Researcher: This site on the SUKH-4 immunity protein from an unclassified Streptomyces mixes leucines and aromatic rings with charged side chains. How can an antibody Fv cover the greasy parts while accommodating the charges?

The target sequence: MQWAFGVEPDTGKVYYVLPGGEAWFANSSIDLWLQTLHHYGRYVSESPILNDPDEHEDEALAELRELAKELKEIDPPAFEGYVGFIWAEFLERWLW

The starting Fv: VH: QVQLQQSGAELVKPGASVKLSCKASGYRSTIPSVNWVRQRPEQGLEWIGWINSIVDETQYNEKFKGKATLTTDTSSSTAYMQLSRLTSEDSAVYFCARALGVFEEFYWGQGTLVTVSA VL: DIVMTQSPATLSVTPGDRVSLSCRASQSLGSKLHWYQQKSHESPRLLIKYASTLDSGIPSRFSGSGSGSDFTLSINSVEPEDVGVYYCQNVYQYPLTFGAGTKLELK

Backbone model:
């Protein structure tokens, strides 16, 4: 079973689908999903702090908070609440 | 393993406030998100709310708005819940928990007993 | 708010019995439901996540089934240490409500 992003055909909303079939809301549209993914990917690939978070735990948290703000500006509904909003889970994952 | 350690029992008078703490420890002990749950004597579990310090989001059960206030202190890896204007109906055990997430195991704190008595 | 209805309220069993505990939600949750066990004077313990996934370290005699609005926790051979209260929780939509619990006790 593979994890995948998918589009709900009736609404155009993007969901993240887990191996067991559980779906979590990701983004309001494909366009906003692409913008979010691009911004997230560029930020984390360019951050020496996030690529070594064990040694820089406080700085990693500060960067994740900044990134969360930037992603909220792209697609605010992606960050309304914790339950069913997968980008918040991806950000927390860096601290695990 | 993440562990959640809660502050000790509180004996307080009606009308007072109390601030309960929940400290994360273990590997990568930064505390990004916490749920709070109440259990009154011989009763079931009630979800109070949730706070996430990465996304700056707080969600409250409407029943507890005005009663509970959730905050975090990232420098000490501690989440807090303040309970205001206590009455005897607020006497309960209060749990913090990491109960949600698509990637994570779920952990509960040991609970804090709050007793409100004249 | 999503109302979680558990039945029965109390279940008296003999060790070795196969039992089923019911949880019904007032609207569809998909599979976003958790089951907890709480023994006397302890914190709740997660048993089943997302309706059917057994949590790490939980004995294989426990299982969960169902989706949508009807869910079942099963114990295929009850042991004395299974005494306690079992809760289901909506993890689909805020507020993340619990059922009232099913108390499992021995005859």
């Amino acid at each position: 079973m593979q994890w995948a992003f998918g589009v709900e055909p009736d609404t155009g909303k993007v969901y993240y689908v887990l191996p067991g079939g559980e779906a979590w809301f990701a983004n309001s549209s494909i366009d906003l999903w692409l913008q979010t993914l691009h911004h997230y990917g560029r930020y984390v690939s360019e951050s020496p702090i996030l690529n070594d978070p064990d040694e820089h735990e406080d700085e990693a948290l500060a960067e994740l908070r900044e990134l969360a703000k930037e992603l909220k500006e792209i697609d605010p509904p992606a960050f309304e609440g914790y339950v069913g909003f997968i980008w918040a889970e991806f950000l927390e994952r860096w601290l695990w | 393993q993440v562990q959640l350690q809660q502050s000790g029992a509180e004996l307080v008078k009606p009308g007072a406030s109390v601030k309960l703490s929940c400290k994360a420890s273990g590997y990568r002990s930064t505390i990004p998100s916490v749920n709070w749950v109440r259990q009154r004597p011989e009763q079931g579990l009630e979800w109070i709310g949730w706070i996430n310090s990465i996304v700056d989001e707080t969600q409250y059960n409407e029943k507890f708005k005005g009663k509970a206030t959730l905050t975090t202190d990232t420098s000490s890896s501690t989440a807090y819940m303040q309970l205001s204007r206590l009455t005897s109906e607020d006497s309960a055990v209060y749990f913090c928990a990491r109960a949600l997430g698509v990637f994570e195991e779920f952990y509960w704190g040991q609970g804090t007993l709050v007793t409100v008595s004249a | 708010d999503i109302v979680m209805t558990q039945s029965p309220a109390t279940l008296s069993v003999t060790p070795g019995d196969r039992v089923s505990l019911s949880c019904r939600a007032s609207q569809s949750l998909g599979s976003k439901l958790h089951w907890y066990q709480q023994k006397s004077h302890e914190s709740p313990r997660l048993l089943i996540k997302y309706a059917s996934t057994l949590d790490s370290g939980i004995p294989s005699r426990f299982s969960g089934s169902g989706s949508g609005s009807d869910f079942t926790l099963s114990i295929n051979s009850v042991e004395p240490e299974d005494v306690g209260v079992y809760y289901c929780q909506n993890v689909y939509q805020y507020p993340l409500t619990f059922g009232a619990g099913t108390k499992l006790e021995l005859k």

Modeller: None of these binders has been made or tested; structures and binding effects alike are predictions. H: and L: mark the heavy and light chains, target residues have no prefix, and numbering is sequential along each chain. Each step is compared with the parent, the best design so far.

Researcher: H:I31, in CDR-H1, has no lasting target contact. How would you characterise the impact of H:I31E on the bound state?

Modeller: The modelled bound state is about as stable, so the parent stays. The glutamate finds no partner either.

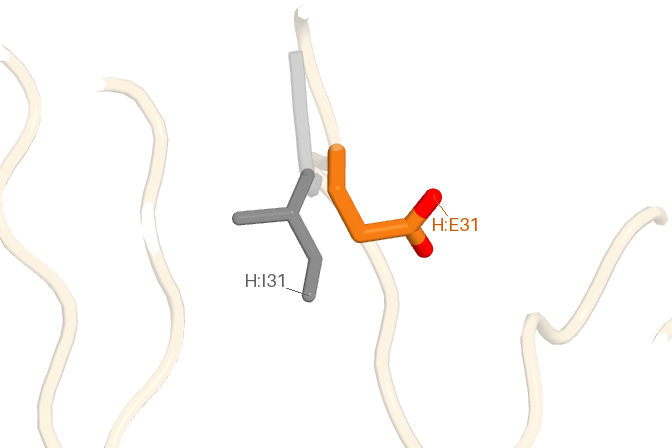
H:I31E, with no target residue near enough to draw; close-ups show old side chains in gray, new ones in orange and target residues in blue. Here and below, any dashes link polar atoms that lie close in one sampled model; the text goes by what most predictions agree on, which may be fewer bonds.

Researcher: H:V55, in CDR-H2, lies against F79 and A88, its backbone hydrogen-bonding to K72. H:A99, in CDR-H3, has no stable contact. Do H:V55I and H:A99M reduce affinity?

Modeller: No, predicted affinity increases, and this becomes the parent. Isoleucine keeps the nonpolar contacts without the hydrogen bond, while methionine stays off the target. The larger H:I55 may fill its space better, but neither replacement is isolated.

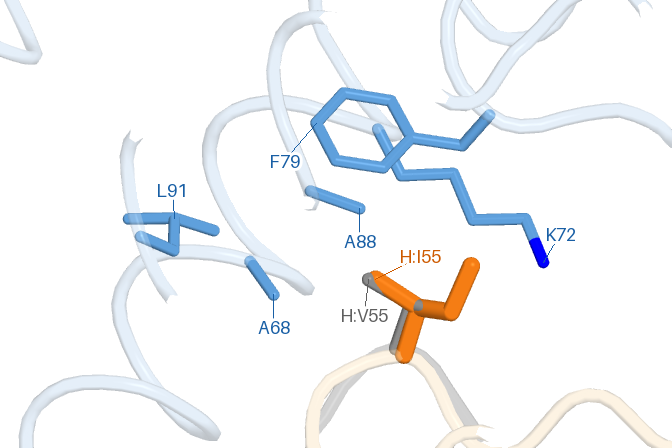
H:V55I with A68, K72, F79, A88 and L91.

Researcher: H:I54 nestles among L64, L91, E92 and L95, H:D56 forms a salt bridge with R65, and H:Y107 grazes W96. Could H:I54Y, H:D56Y and H:Y107V cost some grip?

Modeller: Yes, the predicted grip loosens. H:Y54 adds hydrogen bonds, but H:Y56 merely rests against R65, H:V107 makes no contact, and H:I55 loses F79 and A88. Crowding in CDR-H2 or the missing salt bridge could be responsible.

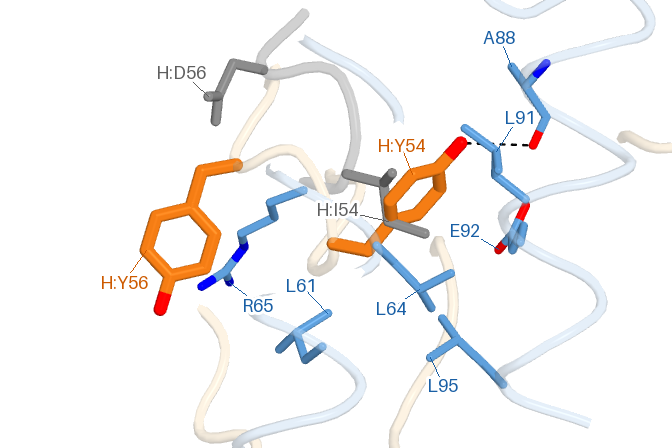
H:I54Y and H:D56Y with L61, L64, R65, A88, L91, E92 and L95.

Researcher: H:D56 pairs with R65, while L:K32, in CDR-L1, touches E22 and W24 and hydrogen-bonds to the A23 backbone. Would H:D56W with L:K32F help or hurt?

Modeller: Hurt, by prediction. The rings keep those neighbours, except A23, but lose the salt bridge and hydrogen bond. Added bulk seems a poor trade for polar pairing, though the blame cannot be divided.

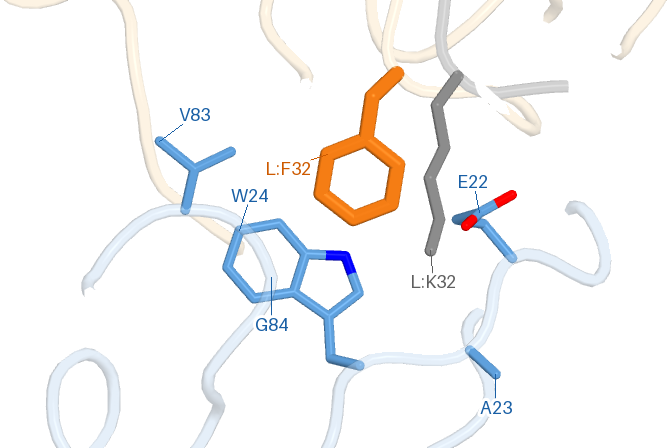
L:K32F with E22, A23, W24, V83 and G84.

Researcher: H:I31 still has no lasting contact. How does H:I31E affect recognition in the current parent?

Modeller: Predicted recognition improves, and the replacement is carried forward. The glutamate sits near the like-charged E92, and framework H:T74 gains contact with R65. These contacts hardly explain the gain; the earlier flat result suggests that context matters.

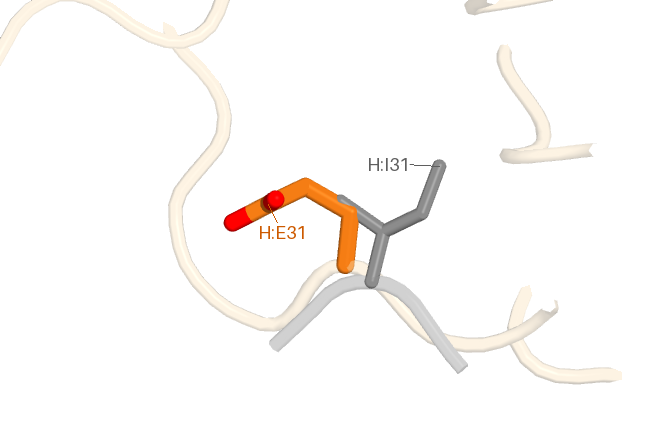
H:I31E, with no target residue close enough to draw.

Researcher: L:K32 now only brushes E22, A23 and W24. Give me a call on L:K32Y: keep, cut, or indifferent?

Modeller: Cut; predicted binding worsens. Tyrosine lies against W24 and V83, while H:N52 loses its hydrogen bond to E92. Lysine's positive charge may suit the neighbourhood of E22 better than either ring tried.

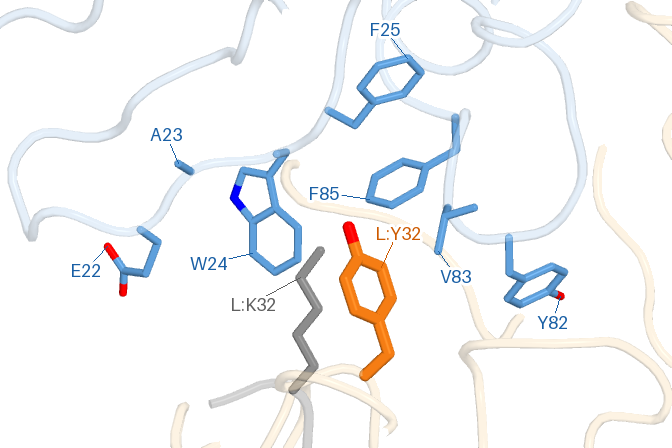
L:K32Y with E22, A23, W24, Y82 and V83.

Researcher: In CDR-L3, L:V91 and L:Y92 skim V83, and L:Y94 rests against it. What do L:V91D, L:Y92A and L:Y94W do to the bound state?

Modeller: They stabilise it in the prediction, giving a new parent. L:D91 touches W24 and hydrogen-bonds to Y82, L:A92 grazes Y82, and L:W94 covers G81, Y82 and F85. Engaging these aromatics probably beats leaning on V83, though this step cannot apportion credit.

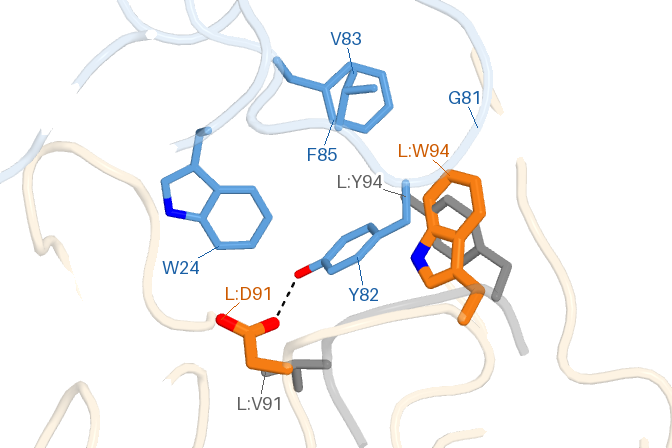
L:Y94W and L:V91D with W24, G81, Y82, V83 and F85.

Researcher: H:D56 still pairs with R65. Does H:D56R reduce affinity?

Modeller: Yes, computed affinity decreases. Arginine puts a positive charge beside R65 in place of a salt bridge. Together with the tyrosine and tryptophan variants, this suggests a preference for an acid here.

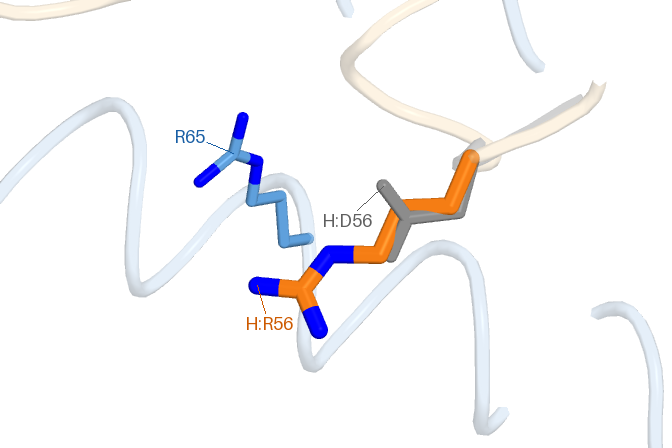
H:D56R with R65.

Researcher: H:R28 lies against W96, H:I54 sits among L61, L64, L91 and E92, and L:G30 has no stable contact. Could H:R28E, H:I54D and L:G30V cost some grip?

Modeller: Yes, the predicted grip loosens drastically, leaving no reliable bound arrangement to describe. Burying aspartate among leucines and beside E92 is a plausible cause, but the other replacements may contribute.

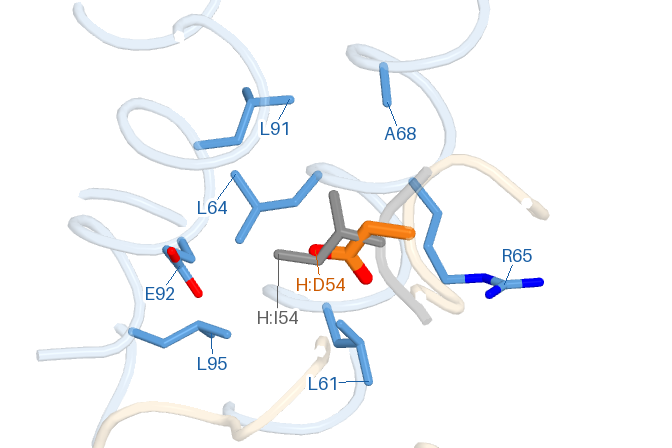
H:I54D laid onto the parent's pose, with L61, L64, R65, L91, E92 and L95.

Researcher: H:T30 hydrogen-bonds to E57 and touches L95, H:N52 grazes A88, and L:S31 grazes E22. Would H:T30Y, H:N52F and L:S31Q help or hurt?

Modeller: They are predicted to hurt. H:Y30 meets E92, L95 and W96, H:F52 meets A88, E89 and E92, and L:Q31 changes little. The extra surface apparently fails to repay losing threonine's bonds to E57 and the H:D56 salt bridge.

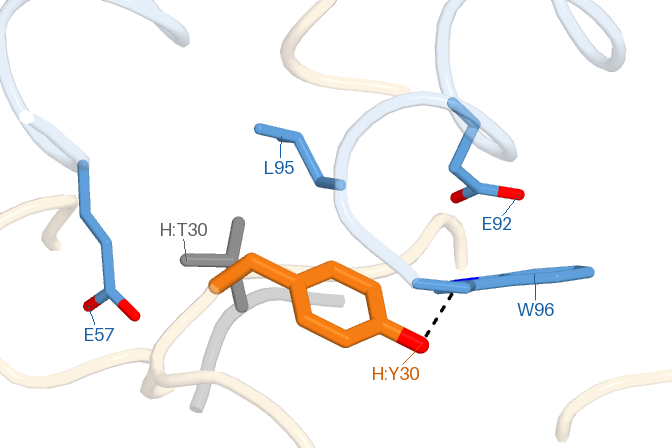
H:T30Y with E57, E92, L95 and W96.

Researcher: H:V102 contacts Y16, L18, W24, I86 and E89, L:D91 engages W24 and Y82, and L:Q93 brushes Y82. How do H:V102D, L:D91L and L:Q93V affect recognition?

Modeller: Predicted recognition suffers. H:D102 keeps only L18 and a backbone hydrogen bond to E89, while L:L91 and L:V93 just skim V83. Both a charge in this greasy patch and the lost hydrogen bond to Y82 could be costly.

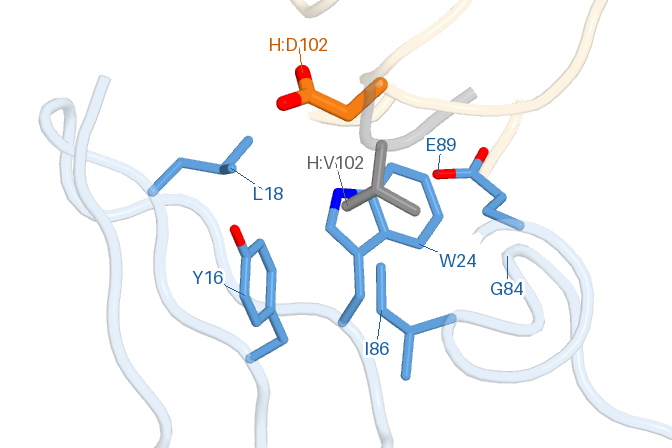
H:V102D with Y16, L18, W24, I86 and E89.

Researcher: L:W94 covers G81, Y82 and F85. Your call on L:W94Y?

Modeller: Cut; modelled binding worsens. Tyrosine reaches only Y82. This lone reversal suggests that tryptophan's broader ring contributed to the earlier CDR-L3 gain.

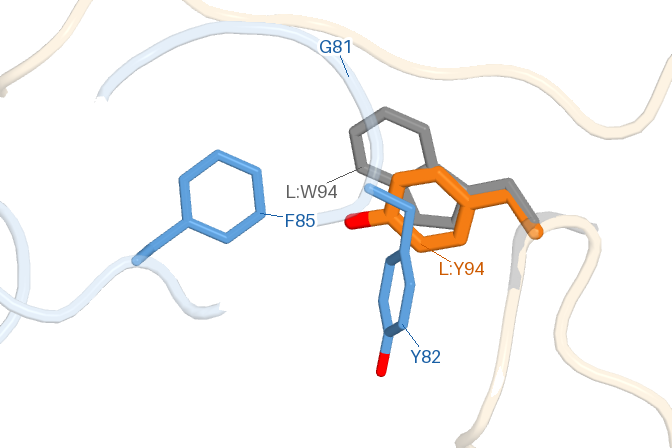
L:W94Y with G81, Y82 and F85.

Researcher: H:S53 hydrogen-bonds to R65 through its backbone. How does H:S53A affect the bound state?

Modeller: Its predicted stability is essentially unaltered, and the parent stays. Alanine makes the same backbone bond, so the hydroxyl seems dispensable.

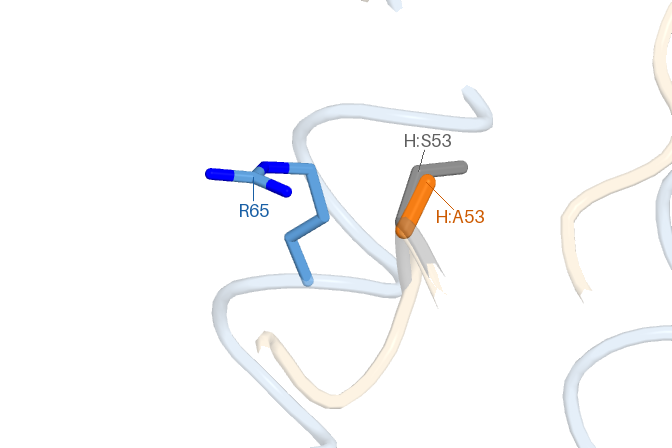
H:S53A with R65.

Researcher: H:I54 sits among L61, L64, L91 and E92. Does H:I54A reduce affinity?

Modeller: Yes, predicted affinity falls sharply, and no dependable binding position emerges. A methyl group presumably leaves the leucine pocket unfilled. With no other change involved, this marks H:I54 as a likely anchor.

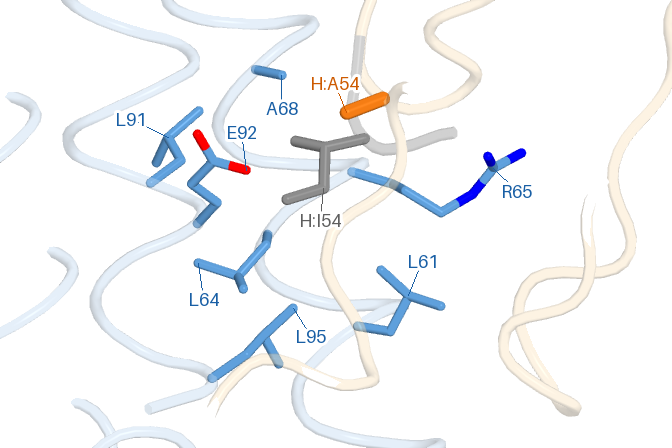
H:I54A laid onto the parent's pose, with L61, L64, R65, L91, E92 and L95.

Researcher: H:E57 forms a salt bridge with K72, and L:Y50, in CDR-L2, touches L18 and E22 and hydrogen-bonds to W24. Could H:E57V and L:Y50G cost some grip?

Modeller: No, the predicted grip stays much as before, and so does the parent. Valine only brushes K72 and F79, and glycine E22. The contacts do not explain why these losses are tolerated.

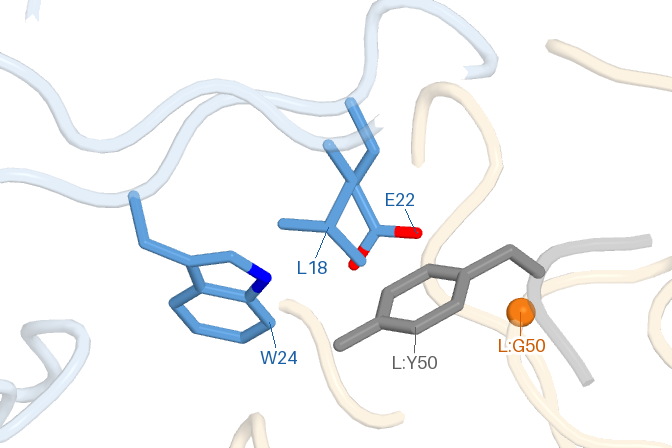
L:Y50G with L18, E22 and W24.

Researcher: H:F103 lies against E89, F90 and R93, with a backbone hydrogen bond to E89, while H:Y107 now lacks lasting contact. Would H:F103N and H:Y107V help or hurt?

Modeller: Neither, really, by prediction, so the parent stands. Asparagine loses F90 but touches W96 and adds hydrogen bonds to E89 and E92, perhaps compensating for the ring. H:V107 stays off the target.

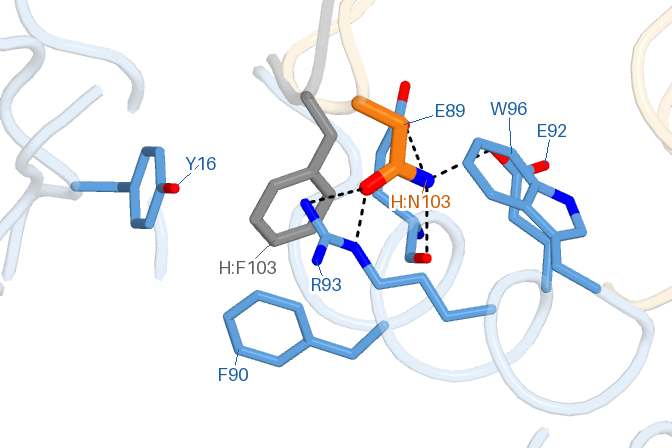
H:F103N with Y16, E89, F90, E92, R93 and W96.

Researcher: Which design is best overall?

Modeller: The one carrying H:I31E, H:V55I, H:A99M, L:V91D, L:Y92A and L:Y94W. It is predicted to bind far better than the start, with a confidently modelled interface.

Its sequence: VH: QVQLQQSGAELVKPGASVKLSCKASGYRSTEPSVNWVRQRPEQGLEWIGWINSIIDETQYNEKFKGKATLTTDTSSSTAYMQLSRLTSEDSAVYFCARMLGVFEEFYWGQGTLVTVSA VL: DIVMTQSPATLSVTPGDRVSLSCRASQSLGSKLHWYQQKSHESPRLLIKYASTLDSGIPSRFSGSGSGSDFTLSINSVEPEDVGVYYCQNDAQWPLTFGAGTKLELK

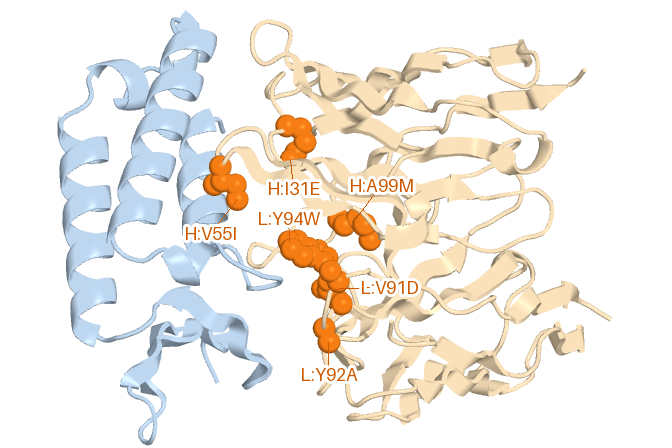
The final complex, with the target pale blue, the binder pale orange and side chains that differ from the start as orange spheres.

Researcher: What does this target want from a binder?

Modeller: The predictions favor isoleucine at H:54 to fill the pocket of L61, L64 and L91, an acid at H:56 facing R65, and tryptophan at L:94 across G81, Y82 and F85. Lysine is preferred to tyrosine at L:32, near E22, and glutamate at H:31 helps in one context.

Evidence from combined replacements also favors nonpolar side chains at H:55, against F79, and H:102, against L18, W24 and I86, with hydrogen-bonding ones at H:30 for E57 and L:91 for Y82. H:53, H:57, H:103 and L:50 appear more tolerant. Avoid shrinking the H:54 anchor, putting acids into the greasy patches, placing a positive charge beside R65, or trading its salt bridge for aromatic bulk.